# Mutational analysis of a minibinder against a Photorhabdus protein

The target is a protein, or possibly one domain of it, from Photorhabdus luminescens subsp. laumondii TTO1 complete genome segment 7/17.

Target sequence: MCTHLYRRGLMYYFRRRIPADLVQVCSKSEIVQSLKTTNRVEALIRLRQLDVNLDLKFAEMRLG

Starting binder sequence: MKIMKRIIKRMIRITDDIMAILHVMMKAYEADPEASGLSEEDYKLAKRMFKIADKLHDELMNMLEEMGDFDLAFLFGEDEEDDQ

A model of the two together, with the target as the first chain:
Amino acid sequence: MCTHLYRRGLMYYFRRRIPADLVQVCSKSEIVQSLKTTNRVEALIRLRQLDVNLDLKFAEMRLG
Amino acid sequence: MKIMKRIIKRMIRITDDIMAILHVMMKAYEADPEASGLSEEDYKLAKRMFKIADKLHDELMNMLEEMGDFDLAFLFGEDEEDDQ
């Protein structure tokens, strides 16, 4: 399960599209962030934390 | 200014490569210090250098975003061939 996991050289990146209804609020169409690791297992742990945090942030923006 | 965006993008790629090299070294030491070829002092220095490069990478990404450039394809263009 590697959704949103990307690699540039040896470093892992998180990359996720912003939902269409929130693109105007965020002023961008995607979130790209270095996971700051060359280790895939560590990257996946950090990726899951980012995914959950973004789900919560998107939910907060909609309740606003 | 188009030139400054190109320089910042280049610097982002450079700092990413620096972080990758340092992180590989750090992980090798953590897994087996004696096999790594690194002293404890080398490991501490690598961690310090990684932290500095990490901060610079974050600031460069922030600068690019502040300039309104959200085209991040330059990060992944060279990596499209790694699935072969």

All structures, and all judgments of whether a mutation strengthens, weakens or preserves binding, are computed rather than measured.

## Design 1: F50->W and F76->W

In the model, mutating the binder with F50->W and F76->W seems to leave affinity intact. In helix 2, W50 rests against target K36, which F50 only grazes. In the loop, W76 keeps target Y6, R15 and V32 but loses Y13, so the effects may offset each other. The starting binder remains the template, the best design so far.

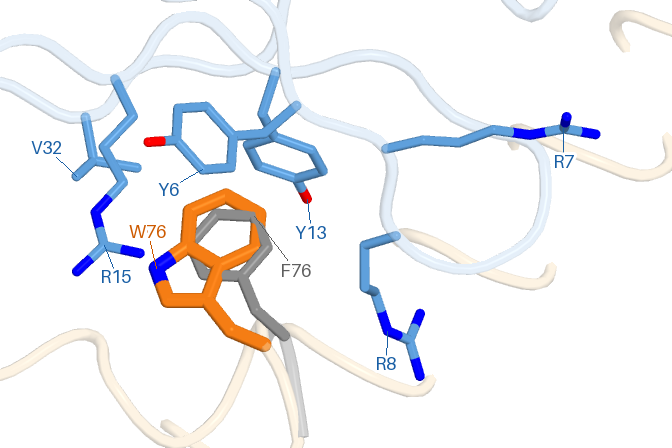
F76->W near target Y6, Y13, R15 and V32, with the old side chain gray, the new one orange and target residues blue. In every panel, a dashed line is a polar contact in that particular model; the text counts only contacts that most of the models share.

## Design 2: H23->D

H23->D is a predicted gain for binding. This helix 1 position gives up packing against target T37 but keeps its hydrogen bonds to the backbone and side chain of T38. A compact carboxylate may accept these bonds better than histidine does. D23 enters the template.

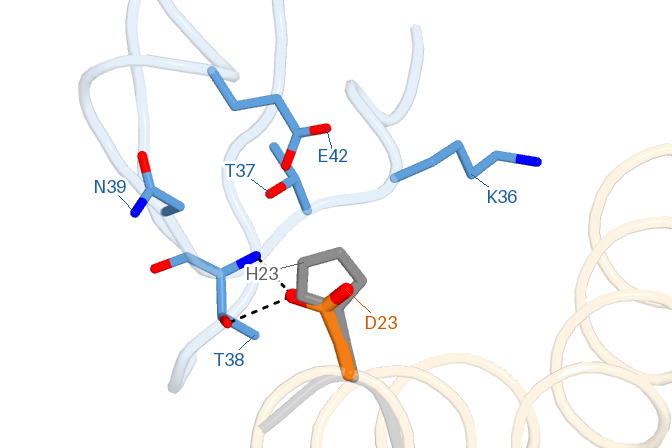
H23->D beside target T37, T38 and N39.

## Design 3: L72->Y

Variant L72->Y behaves as an improved binder in the prediction. Both loop side chains lie against target E30 and V32, so no new partner explains the gain, although a flat ring may cover this strand surface better. Y72 is carried forward.

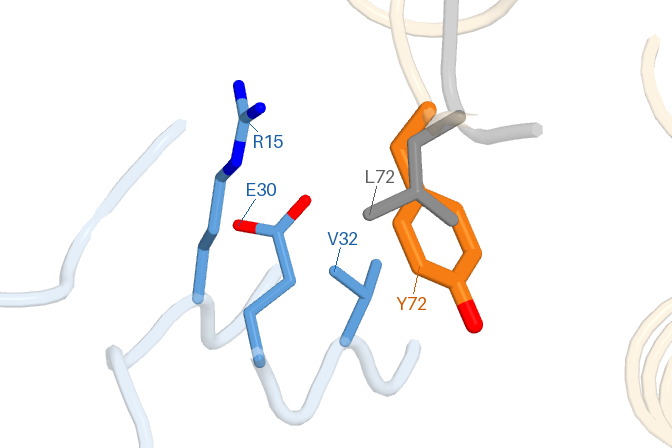
L72->Y with target R15, E30 and V32.

## Design 4: Y72->F

If Y72->F is made, predicted binding stays put. Phenylalanine retains the packing against target E30 and V32, and binder F76 adds contact with target R8. This suggests that the ring matters more than its hydroxyl. The template keeps Y72.

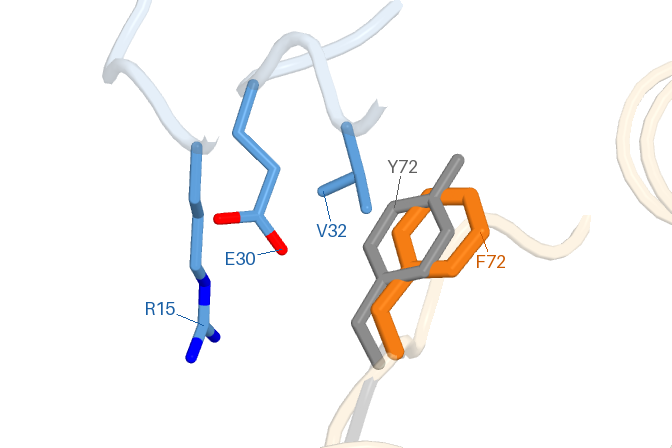
Y72->F with target R15, E30 and V32.

## Design 5: A20->P and L75->F

Relative to the template, A20->P with L75->F is predicted to bind far worse. Beforehand, A20 touches target M11 and loop residue L75 touches target Y13. The mutant cannot be placed reliably, so its contacts are unknown. Proline may disrupt helix 1, but its effect is not isolated. Neither mutation is kept.

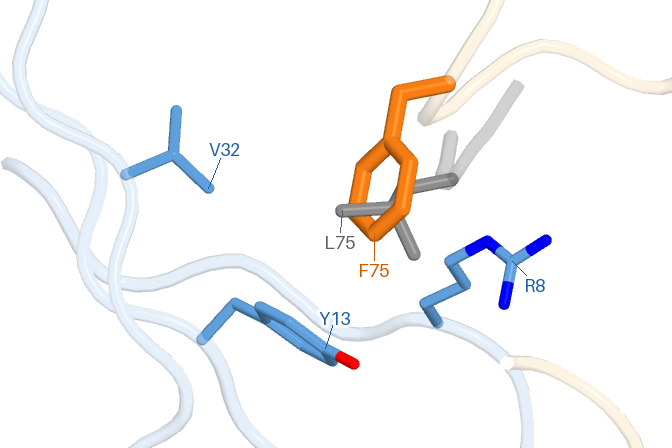
L75->F with target R8, Y13 and V32.

## Design 6: F50->M and M61->L

Under F50->M and M61->L, the interface is expected to weaken. Packing against target K36 dwindles to a graze with M50, and L61 loses the faint contact of M61 with target V32. Either helix 2 change could be responsible, and new contact between binder F70 and target K28 apparently does not compensate. The template stands.

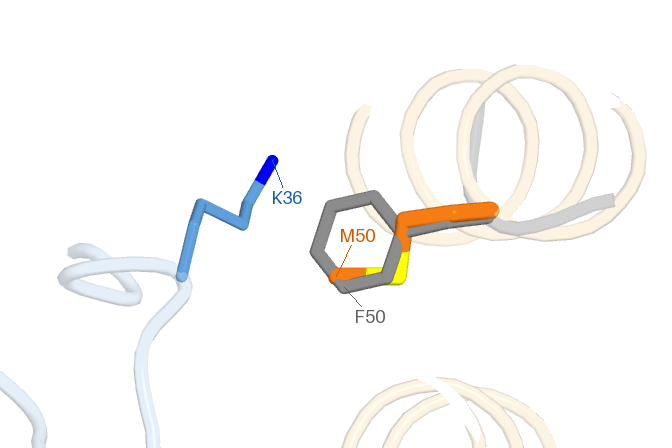
F50->M beside target K36.

## Design 7: A20->Y and F50->W

A20->Y with F50->W seems to diminish predicted affinity sharply. Where A20 meets only target M11, Y20 also reaches L10 and T38, while W50 stays on target K36. However, binder R13 loses its backbone hydrogen bond to target R8, and binder D16 and V24 lose packing against target R8 and T38, respectively. Since W50 is tolerated in design 1, the likelier cause is tyrosine's bulk displacing helix 1. Both are discarded.

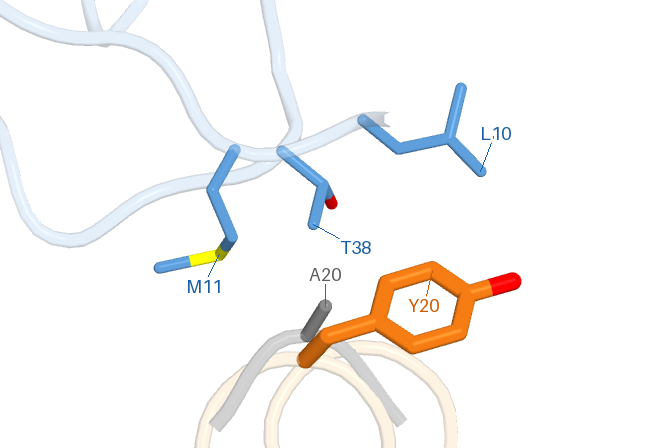
A20->Y with target L10, M11 and T38.

## Design 8: D23->I

D23->I is a computed loss for binding. Isoleucine sits against target M11, T37 and T38, but its side chain cannot reproduce the hydrogen bonds to T38, and binder V24 also loses contact with that threonine. Polar pairing appears more valuable here than hydrophobic coverage. D23 stays.

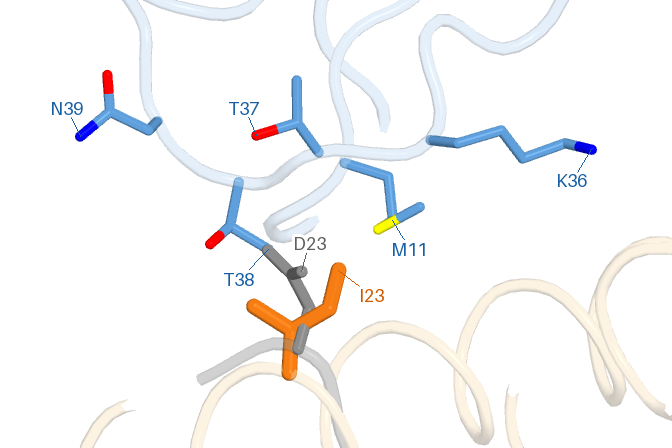
D23->I with target M11, T37 and T38.

## Design 9: M19->R

Variant M19->R is modelled as a compromised binder. In helix 1, methionine spans target M11 and K36. Arginine keeps the former and hydrogen-bonds to target S34, but leaves K36, possibly because their positive charges repel. M19 is retained.

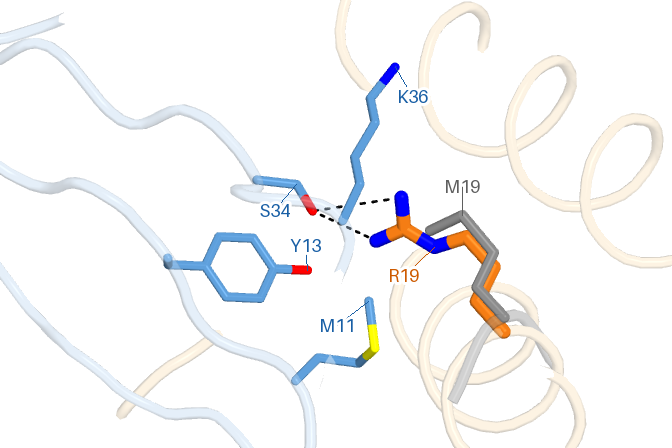
M19->R with target M11, Y13, S34 and K36.

## Design 10: D54->S and M61->Q

If D54->S and M61->Q are made, predicted binding goes up. Serine replaces aspartate's salt bridge and packing at target K36 with hydrogen bonds from its own backbone and hydroxyl. Q61 hydrogen-bonds to the backbone of target V32, a strand residue that M61 scarcely reaches. Either or both may anchor helix 2 better, and the pair enters the template.

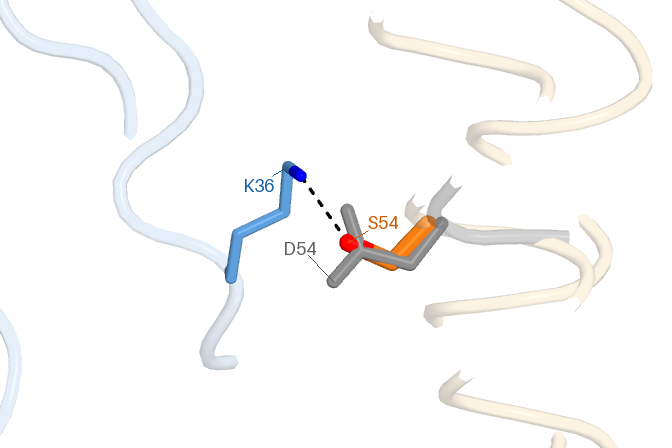
D54->S beside target K36.

## Design 11: R13->M and H57->F

Relative to the template, R13->M with H57->F is predicted to bind about the same. In helix 1, M13 removes a like charge near target R8 while preserving the packing and backbone hydrogen bond. In helix 2, F57 settles against target Y13 and S34, which H57 only brushes. Binder A20 loses target M11, perhaps offsetting these apparent benefits. Neither mutation is adopted.

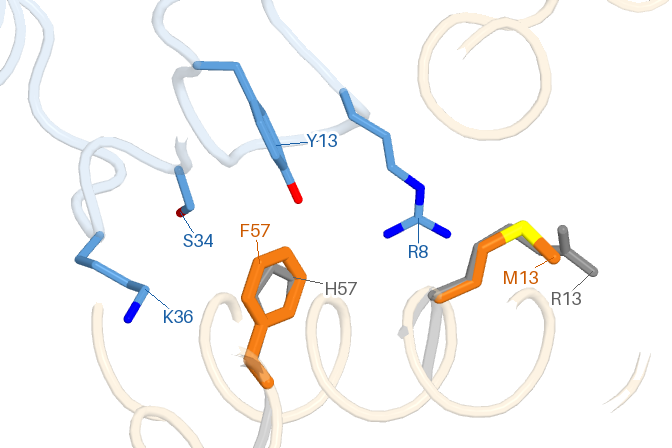
H57->F and R13->M with target R8, Y13, S34 and K36.

## Design 12: Y72->K

Under Y72->K, the modelled interface becomes weaker. Lysine keeps contact with target V32 but loses E30, forming no salt bridge despite the opposite charge. Binder Q61 and E65 also lose their bonds to target V32 and K28, though binder S54 and F70 gain packing. The result again favors a ring, and Y72 stays.

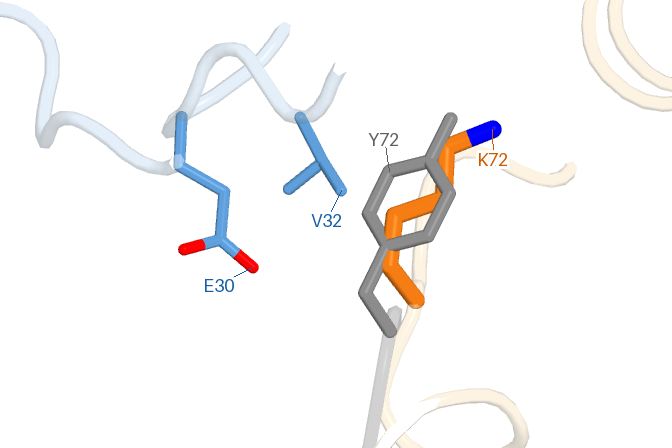
Y72->K with target E30 and V32.

## Design 13: M19->W

M19->W seems to diminish computed affinity greatly. Tryptophan keeps methionine's partners, target M11 and K36, and adds S34, but binder S54 loses its backbone hydrogen bond to target K36. Although binder K27 and F76 also gain contacts, the large indole may crowd a site suited to a slender chain. The template keeps M19.

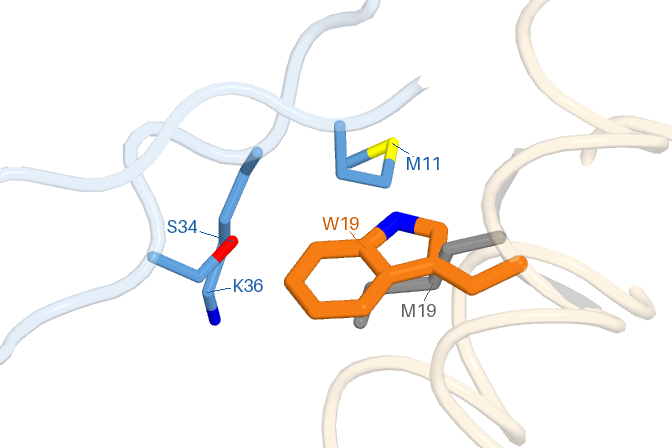
M19->W with target M11, S34 and K36.

## Design 14: F50->E and Q61->V

F50->E with Q61->V is a predicted loss for binding. Neither new residue holds a stable contact, removing the ring's packing against target K36 and the hydrogen bond to the target V32 backbone. Binder S54 also loses its backbone bond to target K36, and binder E65 its salt bridge to target K28. Helix 2 appears to loosen, and the pair is rejected.

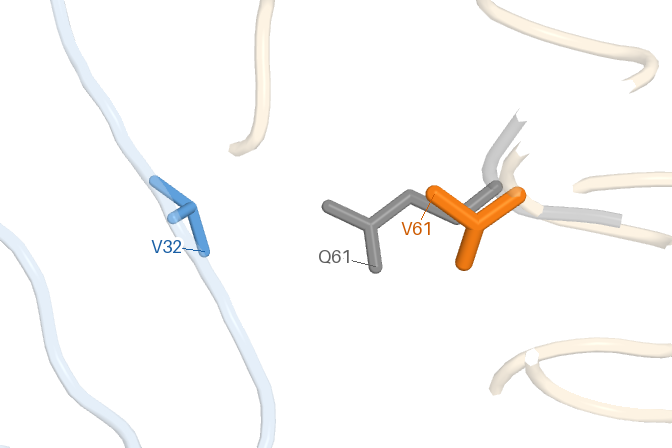
Q61->V beside target V32.

## Design 15: M19->K and E65->Q

The variant with M19->K and E65->Q is modelled as a severely compromised binder. In the template, M19 contacts target M11 and K36, and E65 pairs with target K28; the mutant yields no trustworthy arrangement. Added positive charge near target K36 and removal of the salt bridge could both contribute. The template is unchanged.

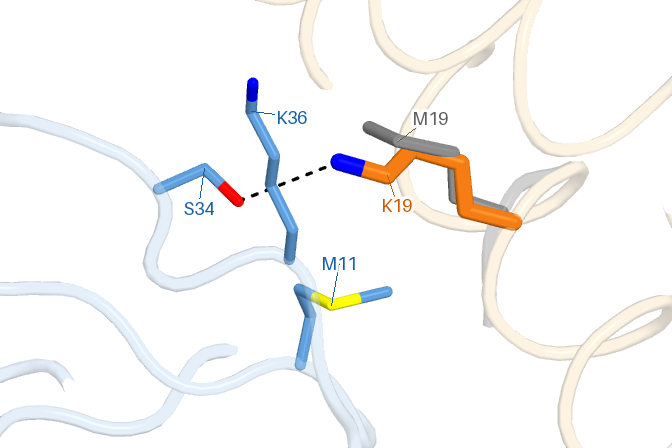
M19->K with target M11, S34 and K36.

## Design 16: D16->G

If D16->G is made, predicted binding goes down. Aspartate forms a salt bridge with target R8, hydrogen-bonds to Y13, and lies against both and M11. Glycine only skims target M11 and Y13, and may also destabilize helix 1. Binder M19 loses target M11, and new backbone bonds from binder Y72 and L75 apparently fall short of compensating. D16 stays.

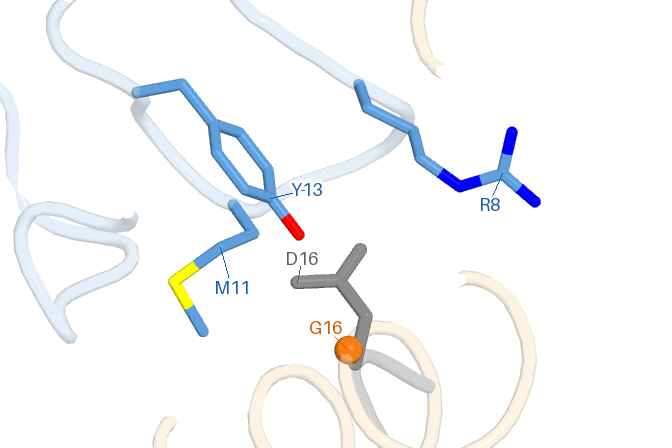
D16->G with target R8, M11 and Y13.

## Design 17: R13->D

Relative to the template, R13->D is expected to bind worse. It turns a like-charge pairing with target R8 into a salt bridge, but loses the packing and backbone hydrogen bond shared by arginine and methionine. Binder Y72 also loses target E30. Close fit may matter more than charge here, and R13 is retained.

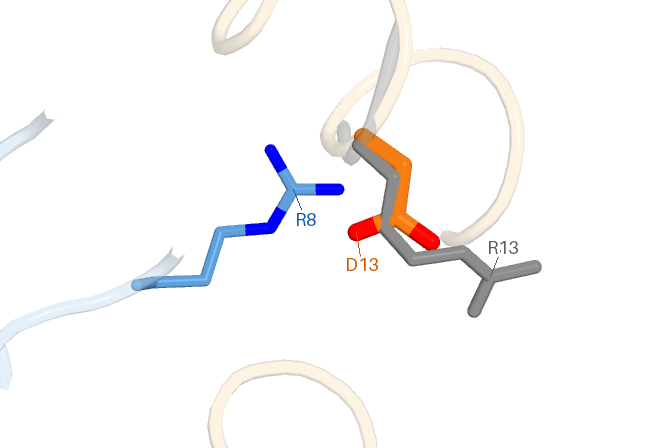
R13->D beside target R8.

## Final design and target preferences

The best design carries H23->D, D54->S, M61->Q and L72->Y. It has a confidently modelled interface and is predicted to bind far better than the starting binder.

Final sequence: MKIMKRIIKRMIRITDDIMAILDVMMKAYEADPEASGLSEEDYKLAKRMFKIASKLHDELQNMLEEMGDFDYAFLFGEDEEDDQ

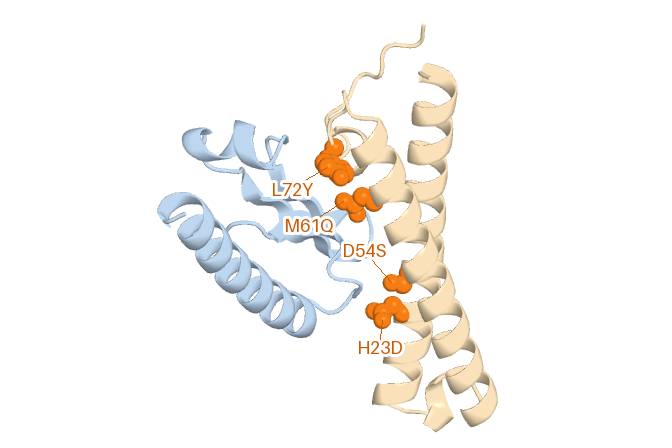
The final complex, with the target pale blue, the binder pale orange and side chains that differ from the start as orange spheres.

In binder helix 1, the predictions favor aspartate at 16 for target R8 and Y13, and aspartate at 23 for target T38. Between them, they favor a slender, uncharged methionine at 19 against target M11 and K36, and probably a small residue at 20.

In helix 2, the favored combination is an aromatic residue at 50 and serine at 54 for target K36, glutamine at 61 for the target V32 backbone, and glutamate at 65 for target K28, although these preferences all rest on paired mutations. In the loop, position 72 favors an aromatic ring over target E30 and V32.

The predictions disfavor bulk or positive charge at binder position 19, aspartate at 13, glycine at 16, isoleucine at 23, lysine at 72, and probably proline or a large ring at 20. Extra packing tends not to pay when it costs existing hydrogen bonds.